# Designing a nanobody against PilT

The target is twitching motility protein PilT from Nocardiopsis, or possibly one domain of it.

Target sequence: MTVLRPRGLILDAGALLQAEDKPNGEVWTYCLQEVEAGRRPLLPAAVLAQVWRGGSRQAGLARVVKVTEVLDFGEDDAKRVGAMLGVSGTCDVVDATVVHASMRTRYAVVTSDPGDISAIGNALNYRVPLITV

Starting nanobody sequence: QVQLQESGGGLVQPGGSLRLSCAASGSLLSKYFNGWYRQDPGKGRELVALILPKGDTHYAGSVKGRFTISRDNAKNTVYLEMSSLKPEDTAVYYCNAKLFESPNRAENFWGQGTQVTVSS

Backbone model:
């Protein structure tokens, strides 16, 4: 019971690529723990766009996506993310979308590159909870 | 409200096979995350196998290659095919069904369990 991470998860592209490379590795393990806790990991649609190619080599990534809730990216999201890029002085829309999802939910971001995520959050006076993979 | 009924457990020799069944009433299992869990006395339940609504599967490392989870939608039943059984597989096996009402809220249902004993 206490091995589960009760705070919720948001997956970035690095996390999905790790799940593709290591289908039964730690990213898949975290996703299973969330499902067992009654939560689906969150996956911004823009992150999915960065990594999805549709080939058979992506079976591990596809399985992860199937346990997630894919978050839509509508006009309101686009405007909020755009404002975040302006305030942070950065240009990575997808990383900002991931930080935005974390700000809304307080969920931890699972990432292979925590520096980029934390830099955006710090510029917005938000310390992103991080799980580095 | 949703009821799960396991069957198929029993005593078997090492190397033997068993097929566990979990029949559901009150709701269609095809919409659920379905799992088989097992429990040793004094320990928590361990996930053995999982089948997603769209049919993807996952297995614990200790059973991979020996166990197969499947779902028969016409019979509203989930199966666990167990082969090459080892004494370490001795446990009470529980069927589980989870239906996500929202990303952070799932209805969670358990069967009453069926005993599997692997002994020479």
């Amino acid at each position: 019971m206490t091995v589960l991470r009760p705070r919720g998860l948001i997956l970035d592209a690095g996390a999905l690529l790790q799940a593709e490379d290591k289908p039964n590795g730690e990213v898949w393990t975290y996703c299973l723990q969330e499902v067992e806790a009654g939560r689906r990991p969150l996956l911004p649609a823009a992150v999915l766009a960065q990594v999805w190619r549709g080939g058979s080599r992506q079976a591990g990534l596809a399985r992860v996506v199937k346990v997630t809730e894919v978050l839509d990216f509508g006009e309101d999201d686009a405007k909020r993310v755009g404002a975040m890029l302006g305030v942070s002085g950065t240009c990575d829309v997808v990383d900002a979308t991931v930080v935005h999802a974390s700000m809304r939910t307080r969920y931890a971001v699972v990432t292979s590159d925590p520096g980029d995520i934390s830099a955006i959050g710090n510029a917005l006076n938000y310390r992103v909870p991080l799980i580095t993979v | 409200q949703v009821q799960l009924q396991e069957s198929g457990g029993g005593l078997v020799q090492p190397g033997g096979s068993l097929r566990l069944s979990c029949a559901a009433s009150g709701s269609l299992l095809s919409k659920y995350f379905n799992g088989w869990y097992r429990q040793d006395p004094g320990k928590g339940r361990e996930l053995v196998a999982l089948i997603l609504p769209k049919g993807d599967t996952h297995y614990a490392g200790s059973v991979k290659g020996r166990f197969t989870i499947s779902r028969d939608n016409a019979k509203n039943t989930v199966y666990l095919e167990m082969s090459s059984l080892k004494p370490e597989d001795t446990a009470v096996y529980y069927c589980n069904a989870k239906l996500f009402e929202s990303p952070n809220r799932a209805e969670n249902f358990w069967g009453q369990g069926t005993q599997v004993t692997v002994s020479s």

All structures and outcomes here are computed predictions, and none has been tested by experiment.

## 1. Proline 103 to tyrosine

The first mutation changes binder proline 103 to tyrosine (numbering is sequential along each chain). Pro103, in the CDR3 loop, rests against target Glu69 and forms a backbone-to-backbone hydrogen bond with target Arg40.

Against the starting design, this variant likely loses heavily on binding. It cannot be placed reliably on the target, so no contacts explain the loss. The starting design remains the template, the best design so far, on which the next variant is built.

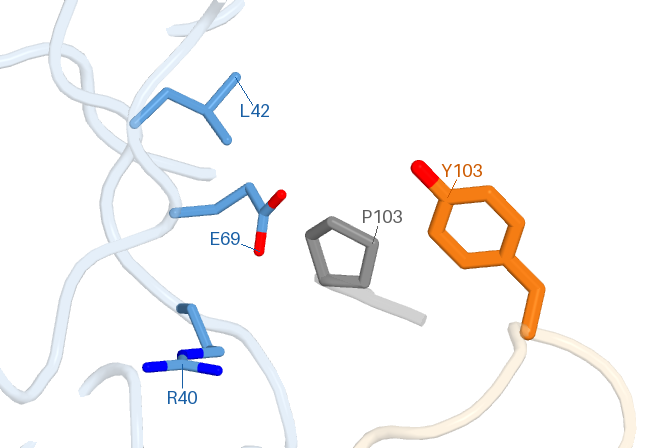
Proline 103 (gray) to tyrosine (orange), overlaid on the earlier pose, with target Arg40, Leu42 and Glu69 in blue. In every panel, a dashed line is a polar contact in that particular model; a bond that most other predictions lack is treated as absent in the text.

## 2. Leucine 52 to isoleucine

In CDR2, binder leucine 52 packs against target Lys66 and Val67. The predicted binding outcome of changing it to isoleucine is a gain over the template.

Ile52 keeps the same partners, while binder Lys54 now reaches target Lys66 and binder Asp56 reaches target Arg63. Isoleucine branches closer to the backbone, which may settle the loop against this helix. This variant becomes the template.

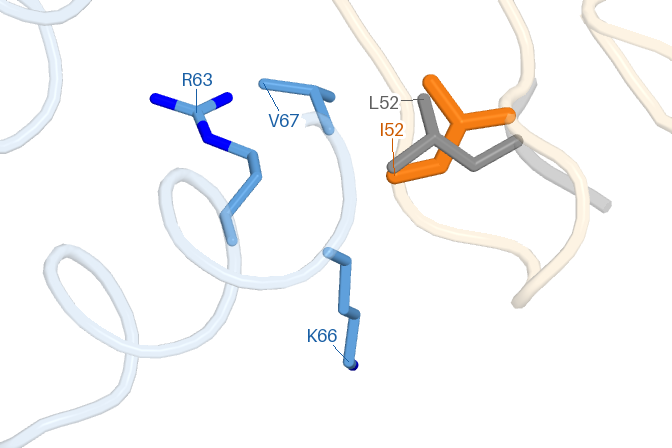
Leucine 52 to isoleucine, with target Arg63, Lys66 and Val67.

## 3. Proline 103 to tyrosine, with Ile52

Binder proline 103, still in contact with target Arg40 and Glu69, is changed to tyrosine in the new template. Predicted binding places the variant far below the template.

Again no dependable binding position emerges. The CDR2 mutation evidently does not offset this CDR3 change, and the tyrosine is dropped.

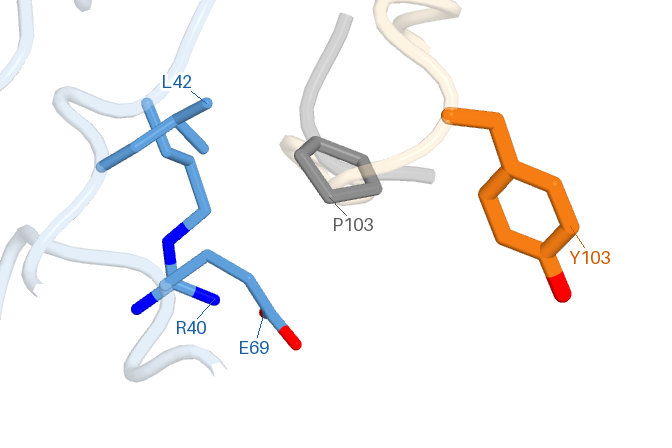
Proline 103 to tyrosine, overlaid on the earlier pose, with target Arg40, Leu42 and Glu69.

## 4. Proline 103 to tryptophan

The same binder proline, beside target Arg40 and Glu69, becomes tryptophan. Given this mutation, the variant is expected to fall far short of the template in binding.

Its placement is uncertain, so the cost of adding a bulky ring cannot be separated from that of removing proline. The template stands.

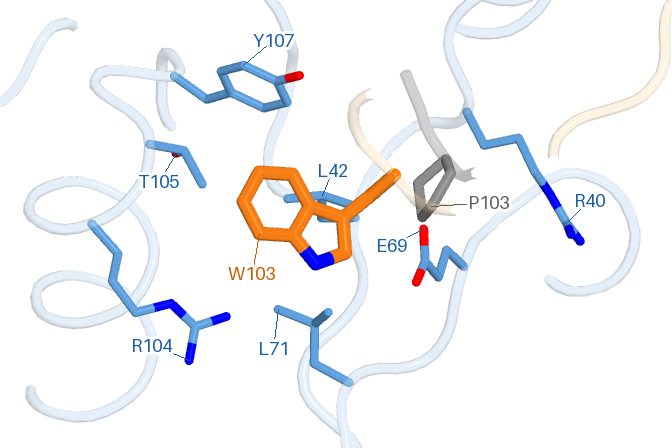
Proline 103 to tryptophan, with target residues including Arg40, Leu42, Glu69 and Tyr107.

## 5. Proline 103 to glutamine

Changing binder proline 103 to glutamine puts a flexible, polar side chain where the proline ring meets target Glu69. This variant is predicted to lose much of the template's affinity and is discarded.

There is no trustworthy complex to inspect, but glutamine shows that aromatic bulk alone cannot explain the losses at this position.

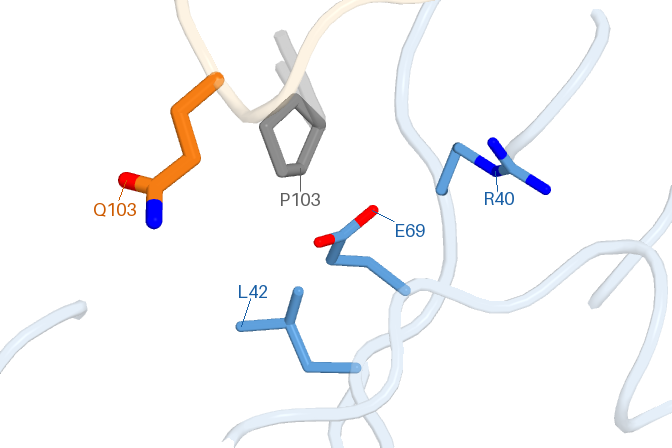
Proline 103 to glutamine, overlaid on the earlier pose, with target Arg40, Leu42 and Glu69.

## 6. Phenylalanine 100 to tyrosine

Binder phenylalanine 100, in CDR3, lies against target Val35, Gly38, Arg39 and Arg40, where a helix runs into a loop. The predicted binding verdict on changing it to tyrosine: much worsened.

The variant finds no convincing position, and Phe100 stays. Tyrosine adds only a hydroxyl, so the site may lack either room or a hydrogen-bonding partner for that group.

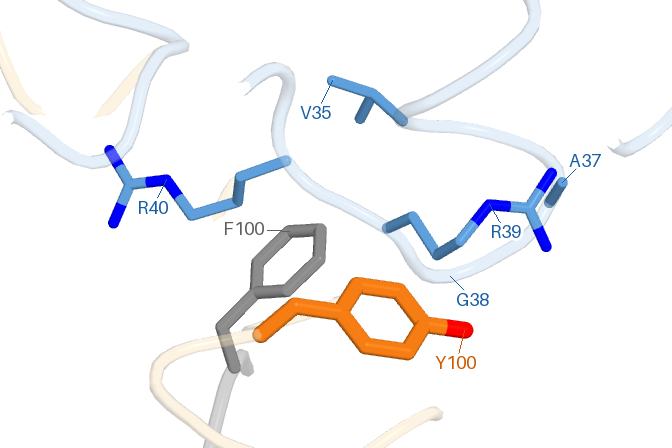
Phenylalanine 100 to tyrosine, overlaid on the earlier pose, with target Val35, Gly38, Arg39 and Arg40.

## 7. Proline 103 to glycine

Changing binder proline 103 to glycine removes the ring that touches target Glu69 and frees the backbone bonded to target Arg40. Against the template, glycine likely loses on binding by a wide margin.

Gly103 only grazes Glu69, and the backbone bond with Arg40 passes to binder Asn104. Binder Phe100 loses target Val35, while binder Asp56 and Thr57 lose target Arg63. This slippage suggests that proline's rigidity keeps this version of the loop aligned, which would also fit the other replacements. Pro103 is retained.

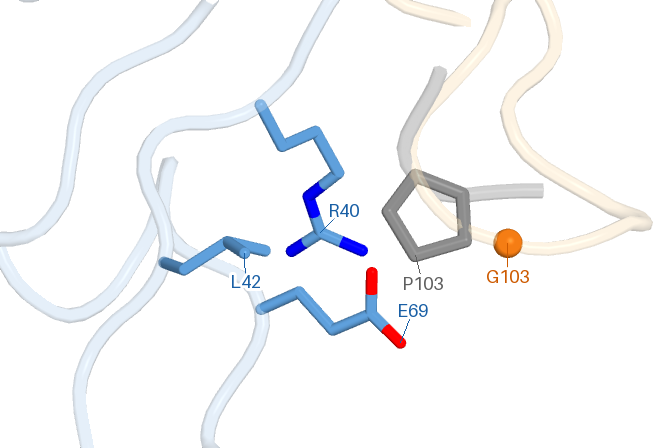
Proline 103 to glycine, with target Arg40, Leu42 and Glu69.

## 8. Aspartate 56 to leucine

Binder aspartate 56, in CDR2, packs against target Arg63 and Lys66 and forms a salt bridge with the lysine. Compared with the template, the computed binding outcome of changing it to leucine is a loss.

Leu56 keeps the packing but cannot form the bridge. Binder Lys54, Thr57 and Lys98 also lose contact with target Lys66, Arg63 and Val35 respectively, although binder Pro103 gains target Leu42. This basic patch probably prefers a negative charge, and Asp56 stays.

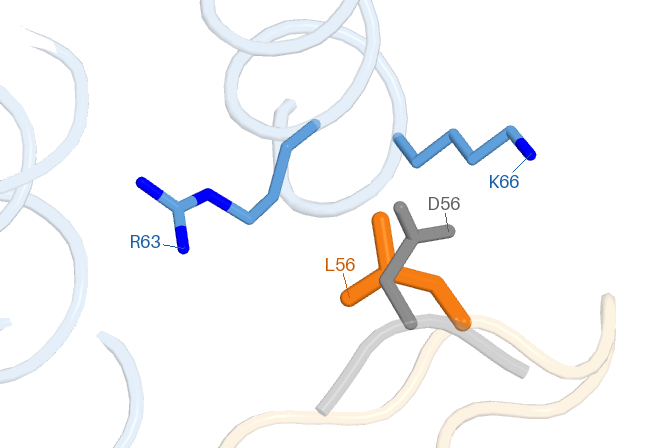
Aspartate 56 to leucine, with target Arg63 and Lys66.

## 9. Mutations at 33, 56, 104 and 106

This variant changes binder phenylalanine 33 to isoleucine, aspartate 56 to glycine, asparagine 104 to aspartate and alanine 106 to aspartate. Phe33, in CDR1, contacts target Val35 and Val67, and Asp56 pairs with target Lys66. Asn104 only brushes target Gly38, Arg39 and Tyr107, while Ala106 rests on Gly38.

Modelled binding puts the variant far below the template, with no reliable placement, and it is set aside. Losing the aromatic ring or the salt bridge could matter, but no single mutation can be blamed.

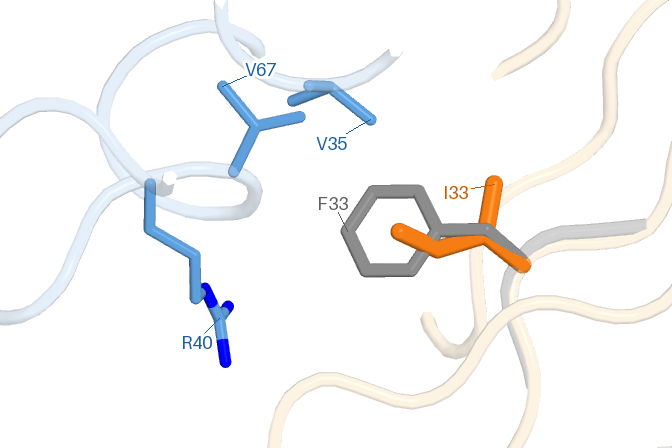
Phenylalanine 33 to isoleucine, overlaid on the earlier pose, with target Val35, Arg40 and Val67.

## 10. Leucine 50 to arginine

Binder leucine 50, in CDR2, makes only glancing contact with target Leu32. Given arginine in its place, the variant is expected to bind far more weakly than the template.

No credible complex emerges, and so slight a contact hardly explains the loss. A long, charged side chain may fit poorly beside Leu32 or disturb the nanobody's own packing. Leu50 is kept.

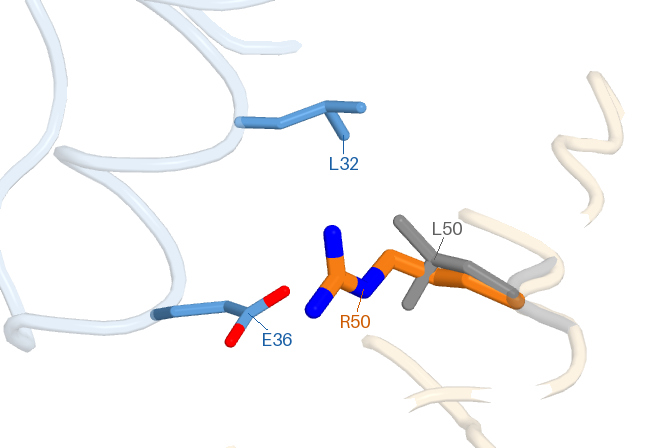
Leucine 50 to arginine, overlaid on the earlier pose, with target Leu32 and Glu36.

## 11. Leucine 28 to proline

Binder leucine 28, in CDR1, has no consistent contact with the target. Changing it to proline is predicted to raise affinity above the template's.

Pro28 makes no lasting contact either, so the interface does not explain the gain. Proline might restrict CDR1 to a useful shape. The template now carries Pro28 and Ile52.

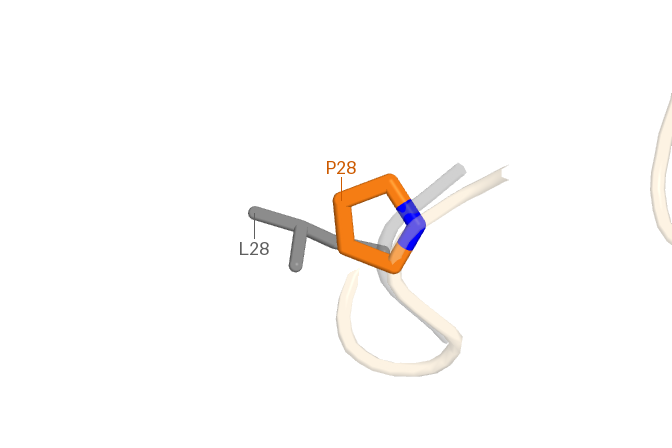
Leucine 28 to proline, with no target residue near enough to be drawn.

## 12. Mutations at 57, 98, 100 and 103

Here the binder changes are threonine 57 to glycine, lysine 98 to histidine, phenylalanine 100 to serine and proline 103 to glutamine. The Thr57 backbone bonds to target Arg63, Lys98 touches target Val35, and Phe100 and Pro103 engage the target loop around Arg40.

Against the template, the combination likely loses badly on binding, and it is dropped without a clear binding position. Glutamine 103 was already unfavorable alone in an earlier template, and serine removes the ring at 100, but their shares are unknown.

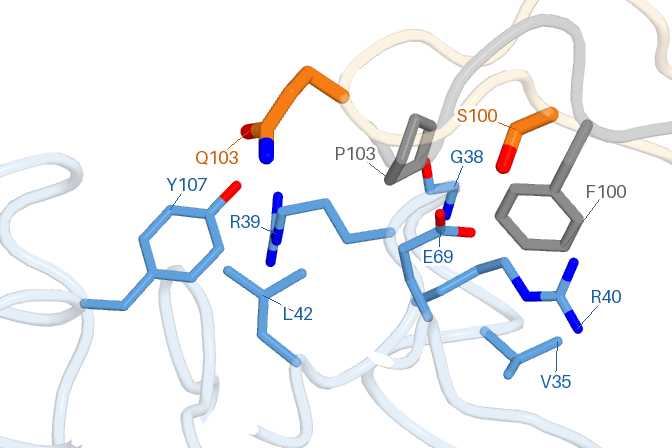
Phenylalanine 100 to serine and proline 103 to glutamine, overlaid on the earlier pose, with target residues including Val35, Arg40 and Glu69.

## 13. Mutations at 57, 58, 103 and 106

This variant changes binder threonine 57 to isoleucine, histidine 58 to lysine, proline 103 to leucine and alanine 106 to leucine. His58 hydrogen-bonds to target Trp28 and packs against it and Leu32. Thr57 meets target Arg63, Pro103 target Arg40 and Glu69, and Ala106 target Gly38.

The predicted binding outcome is a large loss, so the template stands. The complex is too uncertain to interpret. Lysine may be a poor substitute for the histidine ring, though that change is not isolated.

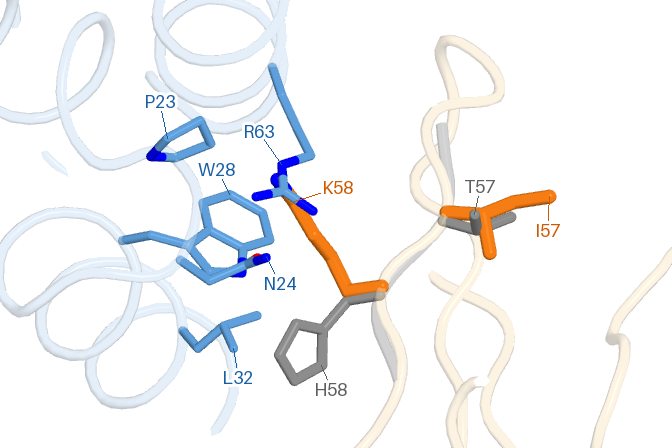
Histidine 58 to lysine and threonine 57 to isoleucine, overlaid on the earlier pose, with target residues including Trp28, Leu32 and Arg63.

## 14. Mutations at 33, 56, 100 and 104

The binder mutations are phenylalanine 33 to leucine, aspartate 56 to alanine, phenylalanine 100 to leucine and asparagine 104 to glutamine. Both rings contact target Val35, Asp56 bridges to target Lys66, and Asn104 skims the surface near target Arg39.

Computed binding places the variant far below the template, with no dependable pose, and it is discarded. Leucine may not reproduce the rings' broad packing, but the missing charge could also contribute.

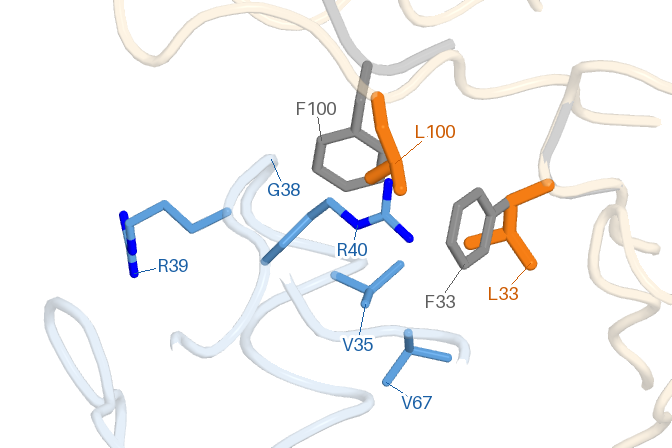
Phenylalanines 100 and 33 to leucine, overlaid on the earlier pose, with target residues including Val35, Arg40 and Val67.

## 15. Leucine 50 to asparagine

Binder leucine 50, lightly touching target Leu32, now becomes asparagine. The variant is expected to fall far short of the template in binding.

It cannot be positioned with confidence. Asparagine is close to leucine in size, so the likelier fault it shares with arginine is polarity at a site that needs hydrophobic packing. Leu50 stays.

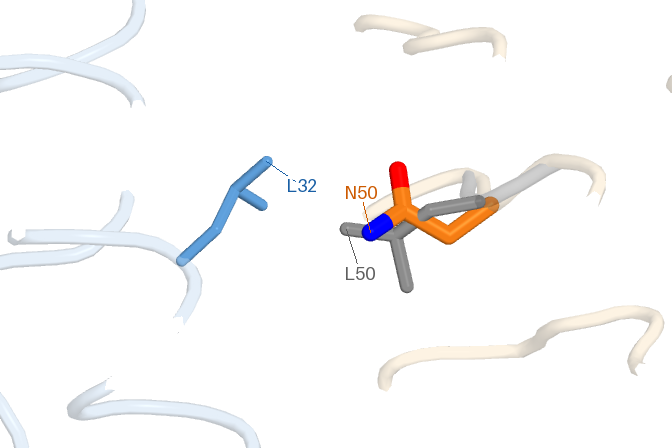
Leucine 50 to asparagine, overlaid on the earlier pose, with target Leu32.

## 16. Proline 103 to tyrosine, with Pro28 and Ile52

Binder proline 103, still against target Arg40 and Glu69, is changed to tyrosine in the current template. The variant is predicted to lose a great deal of affinity.

Its placement is again unreliable. Pro28 in CDR1 apparently does not compensate for the change in CDR3, and the template is unchanged.

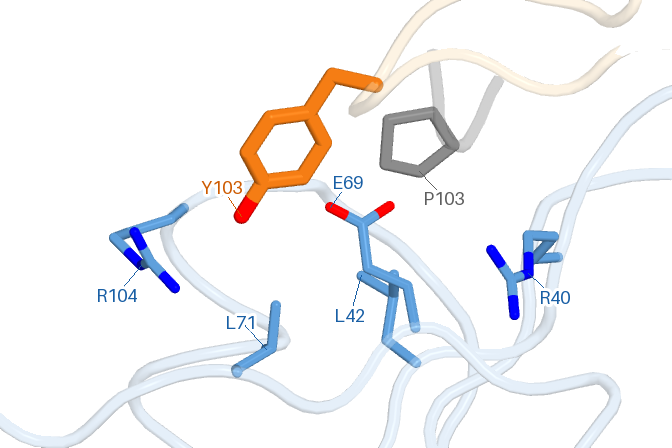
Proline 103 to tyrosine, with target residues including Arg40, Leu42 and Glu69.

## 17. Mutations at 34, 101, 103 and 107

This variant changes binder asparagine 34 to threonine, glutamate 101 to isoleucine, proline 103 to tyrosine and glutamate 107 to leucine. Pro103 contacts target Arg40 and Glu69, whereas Asn34 in CDR1 and the CDR3 glutamates have no persistent target contact.

The predicted binding verdict: improved, and this variant becomes the template.

Tyr103 keeps the backbone bond with Arg40 and packs against target Leu42, Glu69 and Tyr107. Binder framework residue Leu47 gains contact with target Glu36. Thr34, Ile101 and Leu107 make no regular target contact, yet tyrosine alone was strongly unfavorable in the same template. One or more of them probably helps CDR3 hold a suitable shape without proline, though which is unknown.

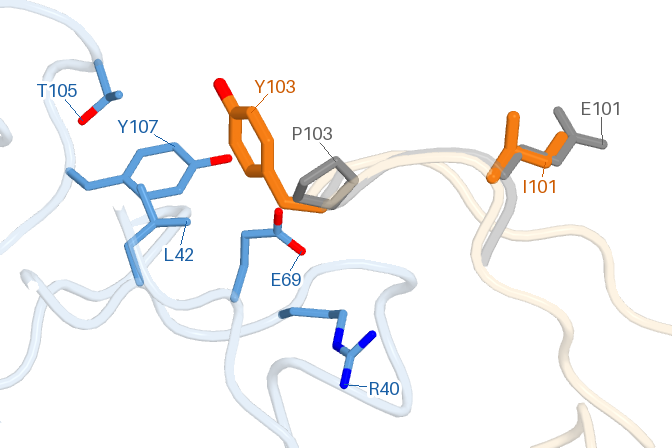
Proline 103 to tyrosine and glutamate 101 to isoleucine, with target Arg40, Leu42, Glu69, Thr105 and Tyr107.

## What the predictions favor

Variant 17 is the best design overall, with a confidently modelled interface and far better predicted binding than the start. It carries Pro28, Thr34, Ile52, Ile101, Tyr103 and Leu107.

Final nanobody sequence: QVQLQESGGGLVQPGGSLRLSCAASGSPLSKYFTGWYRQDPGKGRELVALIIPKGDTHYAGSVKGRFTISRDNAKNTVYLEMSSLKPEDTAVYYCNAKLFISYNRALNFWGQGTQVTVSS

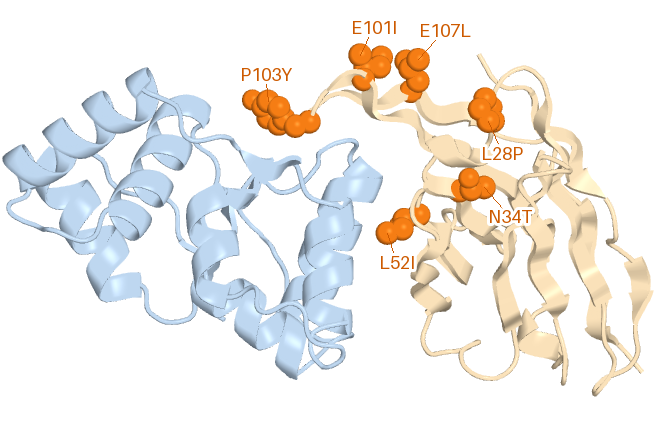
The whole final complex, with the target pale blue, the binder pale orange and side chains that differ from the start as orange spheres.

Along the target's helices, the predictions favor hydrophobic packing bordered by matched polar groups. Binder Phe33 covers target Val35 and Val67, and isoleucine is preferred to leucine at binder position 52. The target's basic Arg63 and Lys66 suit an acidic residue at binder position 56, supported by Lys54 and the Thr57 backbone. Binder His58 engages target Trp28 and Leu32, while binder Lys98 and Leu47 meet target Glu36. Of these binder positions, only 52 and 56 were tested singly.

Along the target loop from Gly38 to Arg40, the predictions favor phenylalanine at binder position 100 and backbone hydrogen bonds from positions 103 and 105. Position 103 prefers proline in the original loop, and tyrosine is favored only alongside the changes at 34, 101 and 107.

The changes to avoid in the binder are polar residues at 50, a hydroxyl on Phe100, loss of the charge at 56 and replacement of Pro103 by itself. Positions outside the contact surface also deserve attention: Pro28 improves predicted binding, and other such residues can decide whether a side chain at the interface is tolerated.